The target is zebrafish fucose mutarotase: MVILKGIPSVLTPELLYVLAQMGHGDELVLADANFPTSSVCKCGPVEIRADGVRIPELLKAILKLFPLDTYDESAAVMDLVPSDLLKGLKVPIWDQYSELLKQAGSDGNMKPVERFAFYERAKKAFAVVATGETALYGNLIIKKGVIPPEEQC

The starting binder is a nanobody, numbered sequentially along its chain: QVQLQESGGGLVQAGGSLRLSCAASGYTSSIKVMAWYRQAPGKEREFVAAISREGKTYYADSVKGRFTISRDNAKNTVYLQMNSLKPEDTAVYYCAASGDGYYYGDDYWGQGTQVTVSS

Predicted complex (target, then binder):
């Protein structure tokens, strides 16, 4: 693949095109390997394949280019179902997401969204990126913000 | 099939208390977990509290120390005791029931009961 200065090579031309098309407030889903990406995308979102790529690597690359919204809902994760909460299931990958969001200028907070509400929100996203992330509850939604005039080229 | 019926909602002043009940009927032997969710206008439904058949509980951080979930297995009824209520607790409260399943299991939902906390 031909590379560009300042652009991580994990960002394919198809993904770059979608990121550039998204407007303020549009949402991108980074889907784990268990997420029903194709079924959700039949409802409207652009389907992008990033098979074999883990979400922390992809998120880090995206955040070099992608301005996060500055409101409380700039990032969301799929909340654990009650049975998994009661079993004490931990989702350590969320700490990686939070740290990457902080490095990109966010407070690192991710809103937990109930499973069925998460699916409905994903159906309204601009795009869903199907990844090779194997962590359970690894799905992440991010919302595009604005690039202020002083930061534009 | 499982039916869930919530009751006990209403209007209360800030600092007050309410007790919600959720009675399950139908094929209740499949129920392993019961939970409360709430939804404020213009917001997504959020988790409040859960209880297993064995009595193990889990609470959202926003309600810890103020809310207590309990269960009467003989009556297939779950209670949510809500103390020290705040205006931000205003929402429709939903009872949910499910089996024990990783990603899977039938989810049953009640119709909801309105809780309004005035300042």
């Amino acid at each position: 693949m031909v590379i560009l200065k300042g652009i991580p090579s994990v960002l394919t031309p198809e993904l770059l095109y979608v990121l550039a098309q998204m407007g303020h407030g549009d949402e991108l889903v980074l889907a784990d390997a268990n997420f029903p990406t194709s079924s959700v995308c039949k409802c409207g979102p652009v389907e992008i394949r990033a098979d074999g790529v883990r979400i922390p690597e992809l998120l880090k690359a995206i955040l070099k280019l992608f301005p996060l919204d500055t409101y409380d809902e700039s990032a969301a994760v799929m909340d654990l179902v009650p049975s998994d909460l009661l079993k004490g299931l931990k989702v350590p990958i969320w700490d990686q997401y939070s740290e990457l969001l902080k490095q990109a200028g966010s407070d690192g907070n991710m809103k937990p969204v109930e499973r069925f509400a998460f699916y409905e929100r994903a159906k309204k996203a601009f795009a869903v990126v199907a990844t090779g992330e194997t962590a359970l509850y690894g799905n992440l939604i991010i919302k595009k913000g604005v690039i202020p005039p002083e930061e534009q080229c | 099939q499982v039916q869930l019926q919530e009751s006990g909602g209403g209007l209360v002043q800030a600092g007050g208390s309410l007790r919600l009940s959720c009675a399950a009927s139908g094929y209740t032997s499949s129920i392993k977990v019961m939970a409360w969710y709430r939804q404020a206008p213009g917001k997504e439904r959020e988790f409040v509290a859960a209880i297993s058949r064995e009595g193990k509980t889990y609470y959202a951080d926003s309600v810890k120390g103020r809310f207590t979930i309990s269960r009467d297995n003989a009556k297939n009824t779950v209670y949510l005791q809500m103390n020290s209520l705040k205006p931000e607790d205003t929402a429709v409260y939903y009872c949910a029931a499910s089996g024990d399943g990783y990603y899977y299991g039938d989810d049953y939902w009640g119709q909801g009961t309105q809780v309004t906390v005035s300042s």

The site centers on the target's P82–K87 helix, which offers the nonpolar P82, L85 and L86. Nearby lie a second helix bearing R115, F116 and R121, and loops carrying N34, V81, E114, L136 and Y137. All structures and outcomes here are computed predictions, untested by experiment. Each step mutates the parent sequence, meaning the best design so far.

Is V33→F/Y58→V a gain, a loss or a wash? A predicted loss. In the parent sequence, V33 of CDR1 rests against target P82, S83 and L86, and Y58 of CDR2 against target L85. The variant cannot be placed reliably on the target, so its contacts are unknown and neither mutation can be blamed alone.

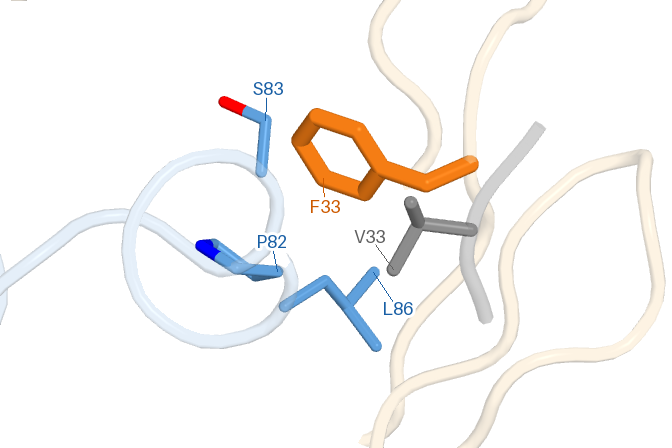
V33→F is shown with the old side chain in gray, the new one in orange, and target P82, S83 and L86 in blue. Here and below, any dashes link polar atoms that lie close in one sampled model; a bond that most other predictions lack is treated as absent in the text.

Would the G101→H/Y103→D variant bind less well than the parent sequence? No, it is predicted to bind about as well and is not kept. CDR3 position 101 still hydrogen-bonds to target S83 through its backbone, which needs no particular side chain. Position 103 gives up target L136 and binder D107 leaves F116, but new contacts from binder Y104 to target R115 and Y137 may compensate.

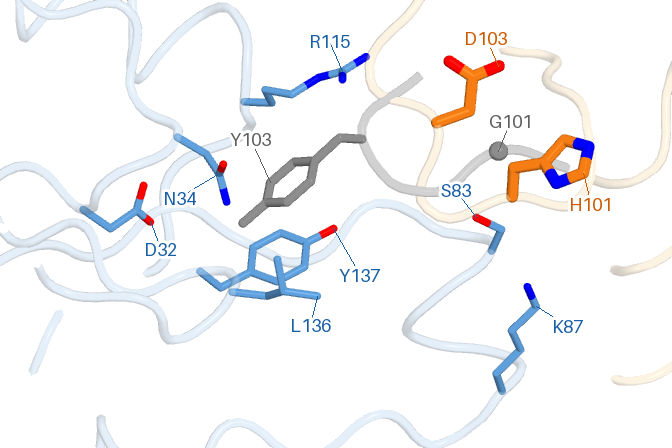
G101→H/Y103→D is shown with target residues including S83, R115 and L136.

Should G99→H be considered a downgrade? No, it is modelled as a lateral move, and the parent sequence stays. G99 in CDR3 only grazes target S83, and histidine finds no lasting partner. Contacts added elsewhere bring no net benefit.

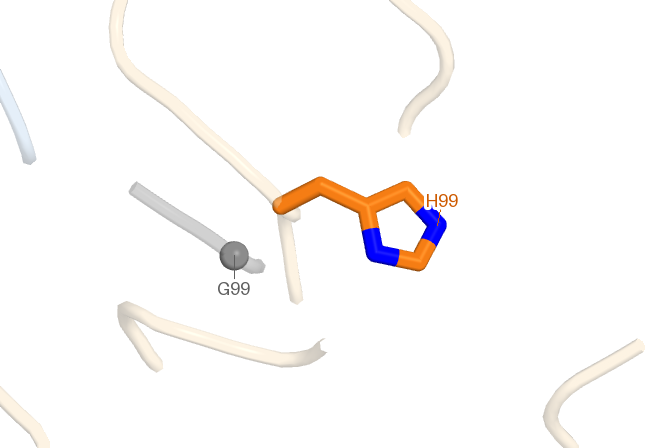
G99→H is shown with no target residue close enough to draw.

What happens to affinity when Y58→I/Y103→F is introduced? Predicted affinity rises slightly, and this becomes the parent sequence. I58 reaches target L86 as well as L85, while F103 meets target N34 as well as L136. An aliphatic side chain plausibly suits the leucine pair, and phenylalanine keeps the ring without a hydroxyl to accommodate, but the two effects cannot be separated.

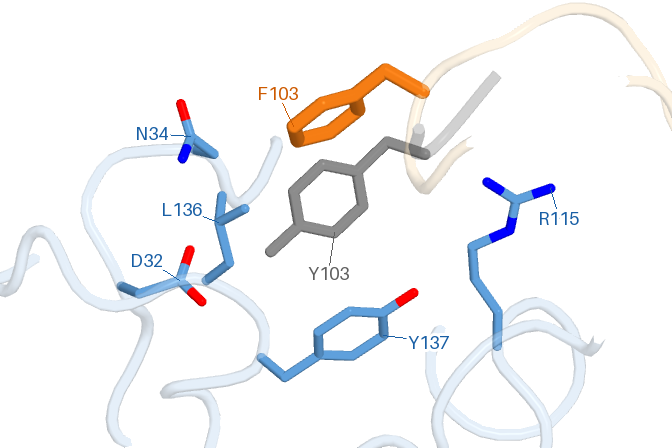
Y103→F is shown with target residues including N34 and L136.

How would I58→G/F103→Y change the interaction? It likely wouldn't change its predicted strength, so neither mutation is kept. Glycine surrenders most of the contact with target L85 and L86, whereas Y103 hydrogen-bonds to target D32 and N139 and makes backbone hydrogen bonds with R115 and Y119. CDR3 also loses its links to target K87 and S83, so gains and losses may cancel.

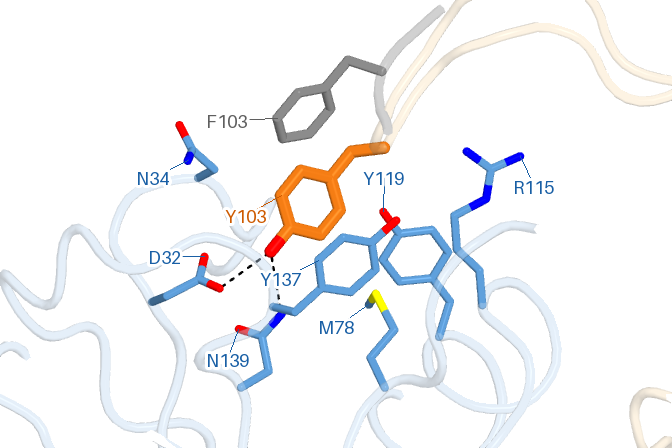
F103→Y is shown with target residues including D32, R115, Y119 and N139.

Does D107→W come out as a gain, a loss or a wash? A computed wash, leaving the parent sequence unchanged. D107 in CDR3 forms a salt bridge with target R115 but sits near the like-charged E114. Tryptophan keeps the contact with target F116 and adds V81 and P82, apparently an even trade of mixed electrostatics for nonpolar surface.

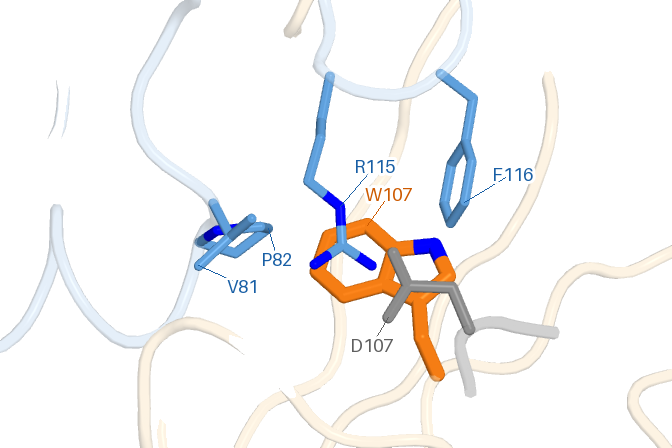
D107→W is shown with target V81, P82, R115 and F116.

Would V33→F alone bind less well than the parent sequence? Yes, it is predicted to bind far less well and is dropped. Valine nestles against target P82, S83 and L86, and with phenylalanine no dependable binding geometry emerges. The likely reason is that a ring is too bulky this close to the helix.

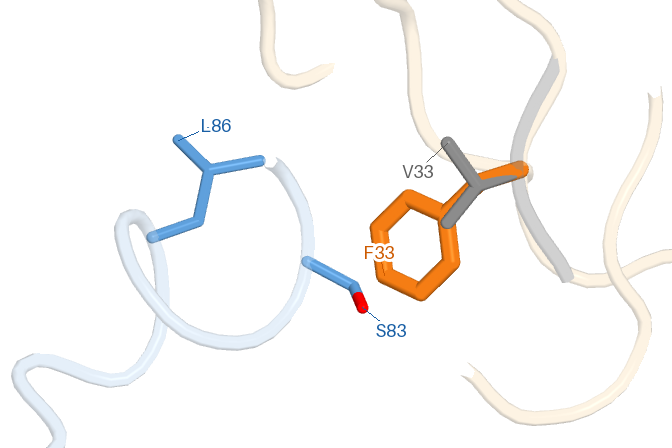
V33→F is shown near target S83 and L86, with the old binder laid onto the new pose.

Is G105→D/D107→W a downgrade? No, it is a slight predicted upgrade, and both mutations enter the parent sequence. W107 again covers target V81, P82 and F116. G105 only brushes target R115, and D105 has no stable contact. Since tryptophan alone is neutral, D105 seems to contribute in this pairing, though the contacts do not show how.

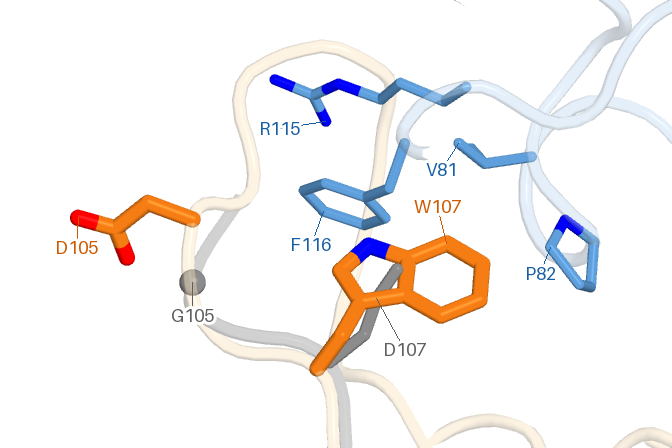
G105→D/D107→W is shown with target V81, P82, R115 and F116.

What does T57→I/W107→I do to affinity? Predicted affinity falls, and the parent sequence stands. CDR2 position 57 only skims target L86 either way. I107 retains target V81 and F116 and gains R115, but misses P82, perhaps for lack of reach. Binder E44, F47 and K56 also lose interactions with target R121, L85 and L86, respectively, and either mutation could be responsible.

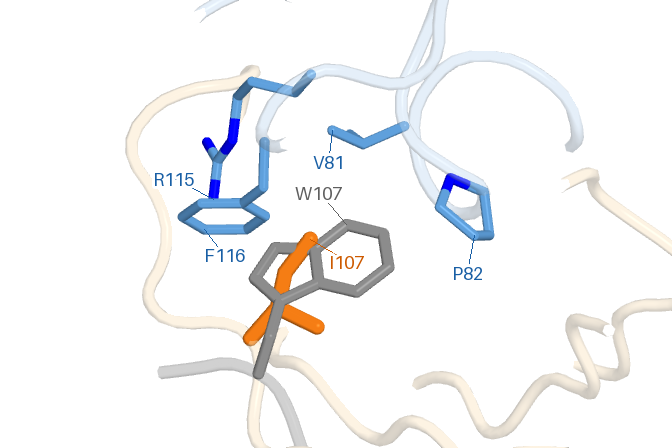
W107→I is shown with target V81, P82, R115 and F116.

How would V33→Y/Y102→I alter the interaction? It is expected to weaken it greatly, and the pair is discarded. In the parent sequence, V33 sits on the target's P82–K87 helix, while Y102 of CDR3 lies against target N34, L136 and Y137 and makes backbone hydrogen bonds to D84 and R115. The variant has no trustworthy placement. Crowding at 33 would match the phenylalanine result, although losing the ring at 102 may also matter.

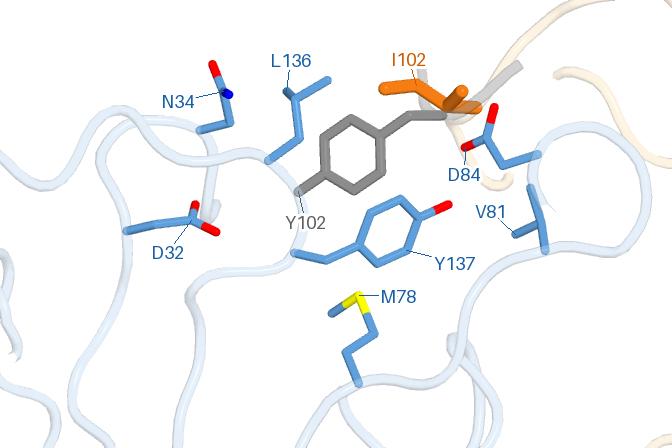
Y102→I is shown with target residues including N34, D84, L136 and Y137.

Gain, loss or wash for F103→Y/W107→D? A modelled loss, so it is not carried forward. Y103 replaces light contact with target N34 and L136 by a broader network, including hydrogen bonds to D32 and N139, but binder Y102 loses its hold on R115, L136 and Y137. D107 regains the salt bridge to target R115 while abandoning the nonpolar patch and bringing a negative charge near E114. The extra polar bonds apparently do not cover these costs.

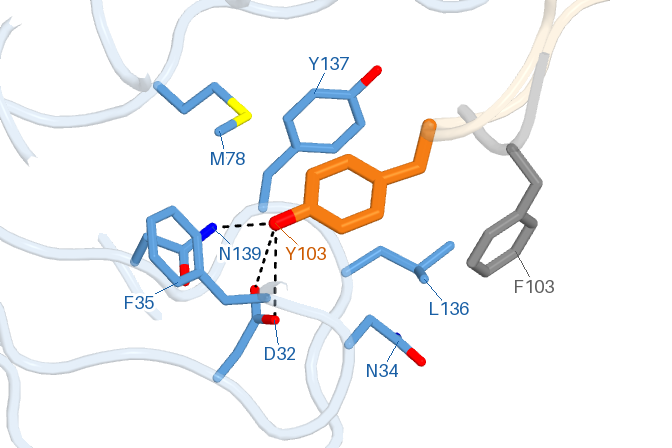
F103→Y is shown with target residues including D32, N34, Y137 and N139.

Would the Y104→S variant bind less well? No, it is predicted to bind slightly better and becomes the parent sequence. Y104 in CDR3 makes only glancing contact with target R115, and serine makes none that persists. The contacts do not explain the gain.

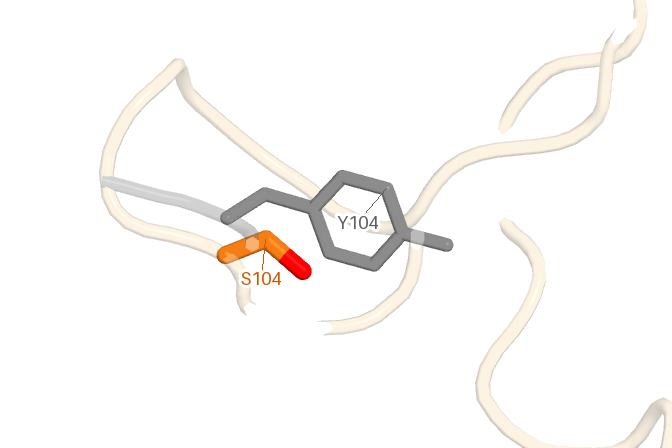
Y104→S is shown with no target residue near enough to draw.

Should W107→D alone count as a downgrade? Yes, a predicted downgrade, so W107 stays. Aspartate pairs with target R115 and still touches F116, but loses V81 and P82 and lies close to E114. These two residues tie in an earlier parent sequence, so the advantage of tryptophan seems to depend on the surrounding CDR3.

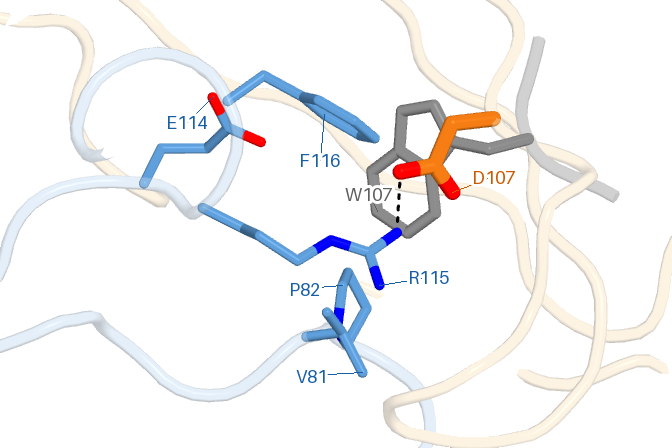
W107→D is shown with target V81, P82, E114, R115 and F116.

What happens to affinity with I58→V? Computed affinity rises slightly, and valine joins the parent sequence. Both side chains lean on target L85 and L86. The smaller one appears sufficient for the leucine pair, although the unchanged contacts do not say why it does better.

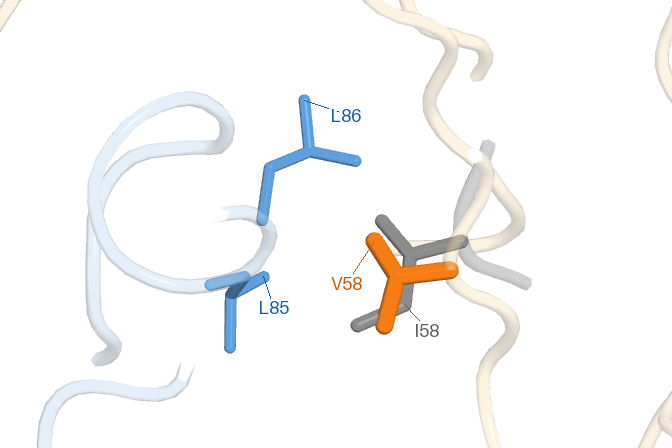
I58→V is shown with target L85 and L86.

How would G99→P/F103→Y affect the interaction? It is predicted to weaken it and is not kept. P99 loses glycine's faint contact with target S83. Y103 keeps target N34 and L136, adding R115 and a hydrogen bond to the Y137 backbone, but binder D100 loses its salt bridge to K87 and binder Y102 leaves Y137. Proline may constrain the loop unfavorably, though it is not tested alone.

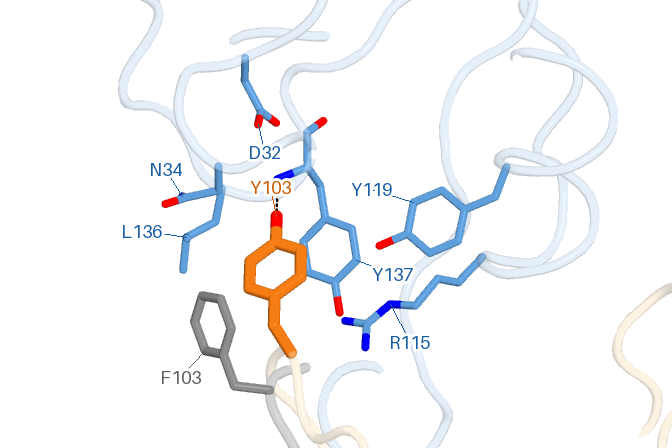
F103→Y is shown with target residues including N34, R115, L136 and Y137.

The best design overall carries Y58→V/Y103→F/Y104→S/G105→D/D107→W: QVQLQESGGGLVQAGGSLRLSCAASGYTSSIKVMAWYRQAPGKEREFVAAISREGKTVYADSVKGRFTISRDNAKNTVYLQMNSLKPEDTAVYYCAASGDGYFSDDWYWGQGTQVTVSS

Its slight gains add up to a design predicted to be far better than the start, with moderate confidence in the modelled interface.

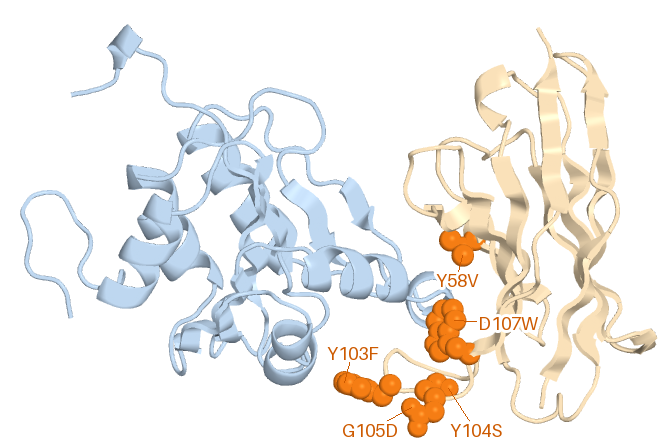
The final complex is shown with the target in pale blue, the binder in pale orange and the mutated side chains as orange spheres.

Against this target, the predictions favor compact nonpolar side chains on the P82–K87 helix: binder V33 against P82, S83 and L86, and binder V58 against L85 and L86. With S104 and D105 in CDR3, they favor a broad tryptophan at 107 over target V81, P82 and F116. Aromatic residues at binder 102 and 103 cover target Y137, N34 and L136, though no variant restoring tyrosine at 103 comes out ahead despite its added hydrogen bonds.

Unmutated binder residues supply the rest. A35, Y37, F47 and A50 line the helix, K56 hydrogen-bonds to the backbone of target L86, and E44 and D100 form salt bridges with target R121 and K87. The backbone of binder G101 also holds target S83.

The predictions argue most strongly against an aromatic ring at binder position 33. They also disfavor aspartate at 107 in the final loop and, less certainly because each comes with another mutation, isoleucine at 102 or 107 and proline at 99.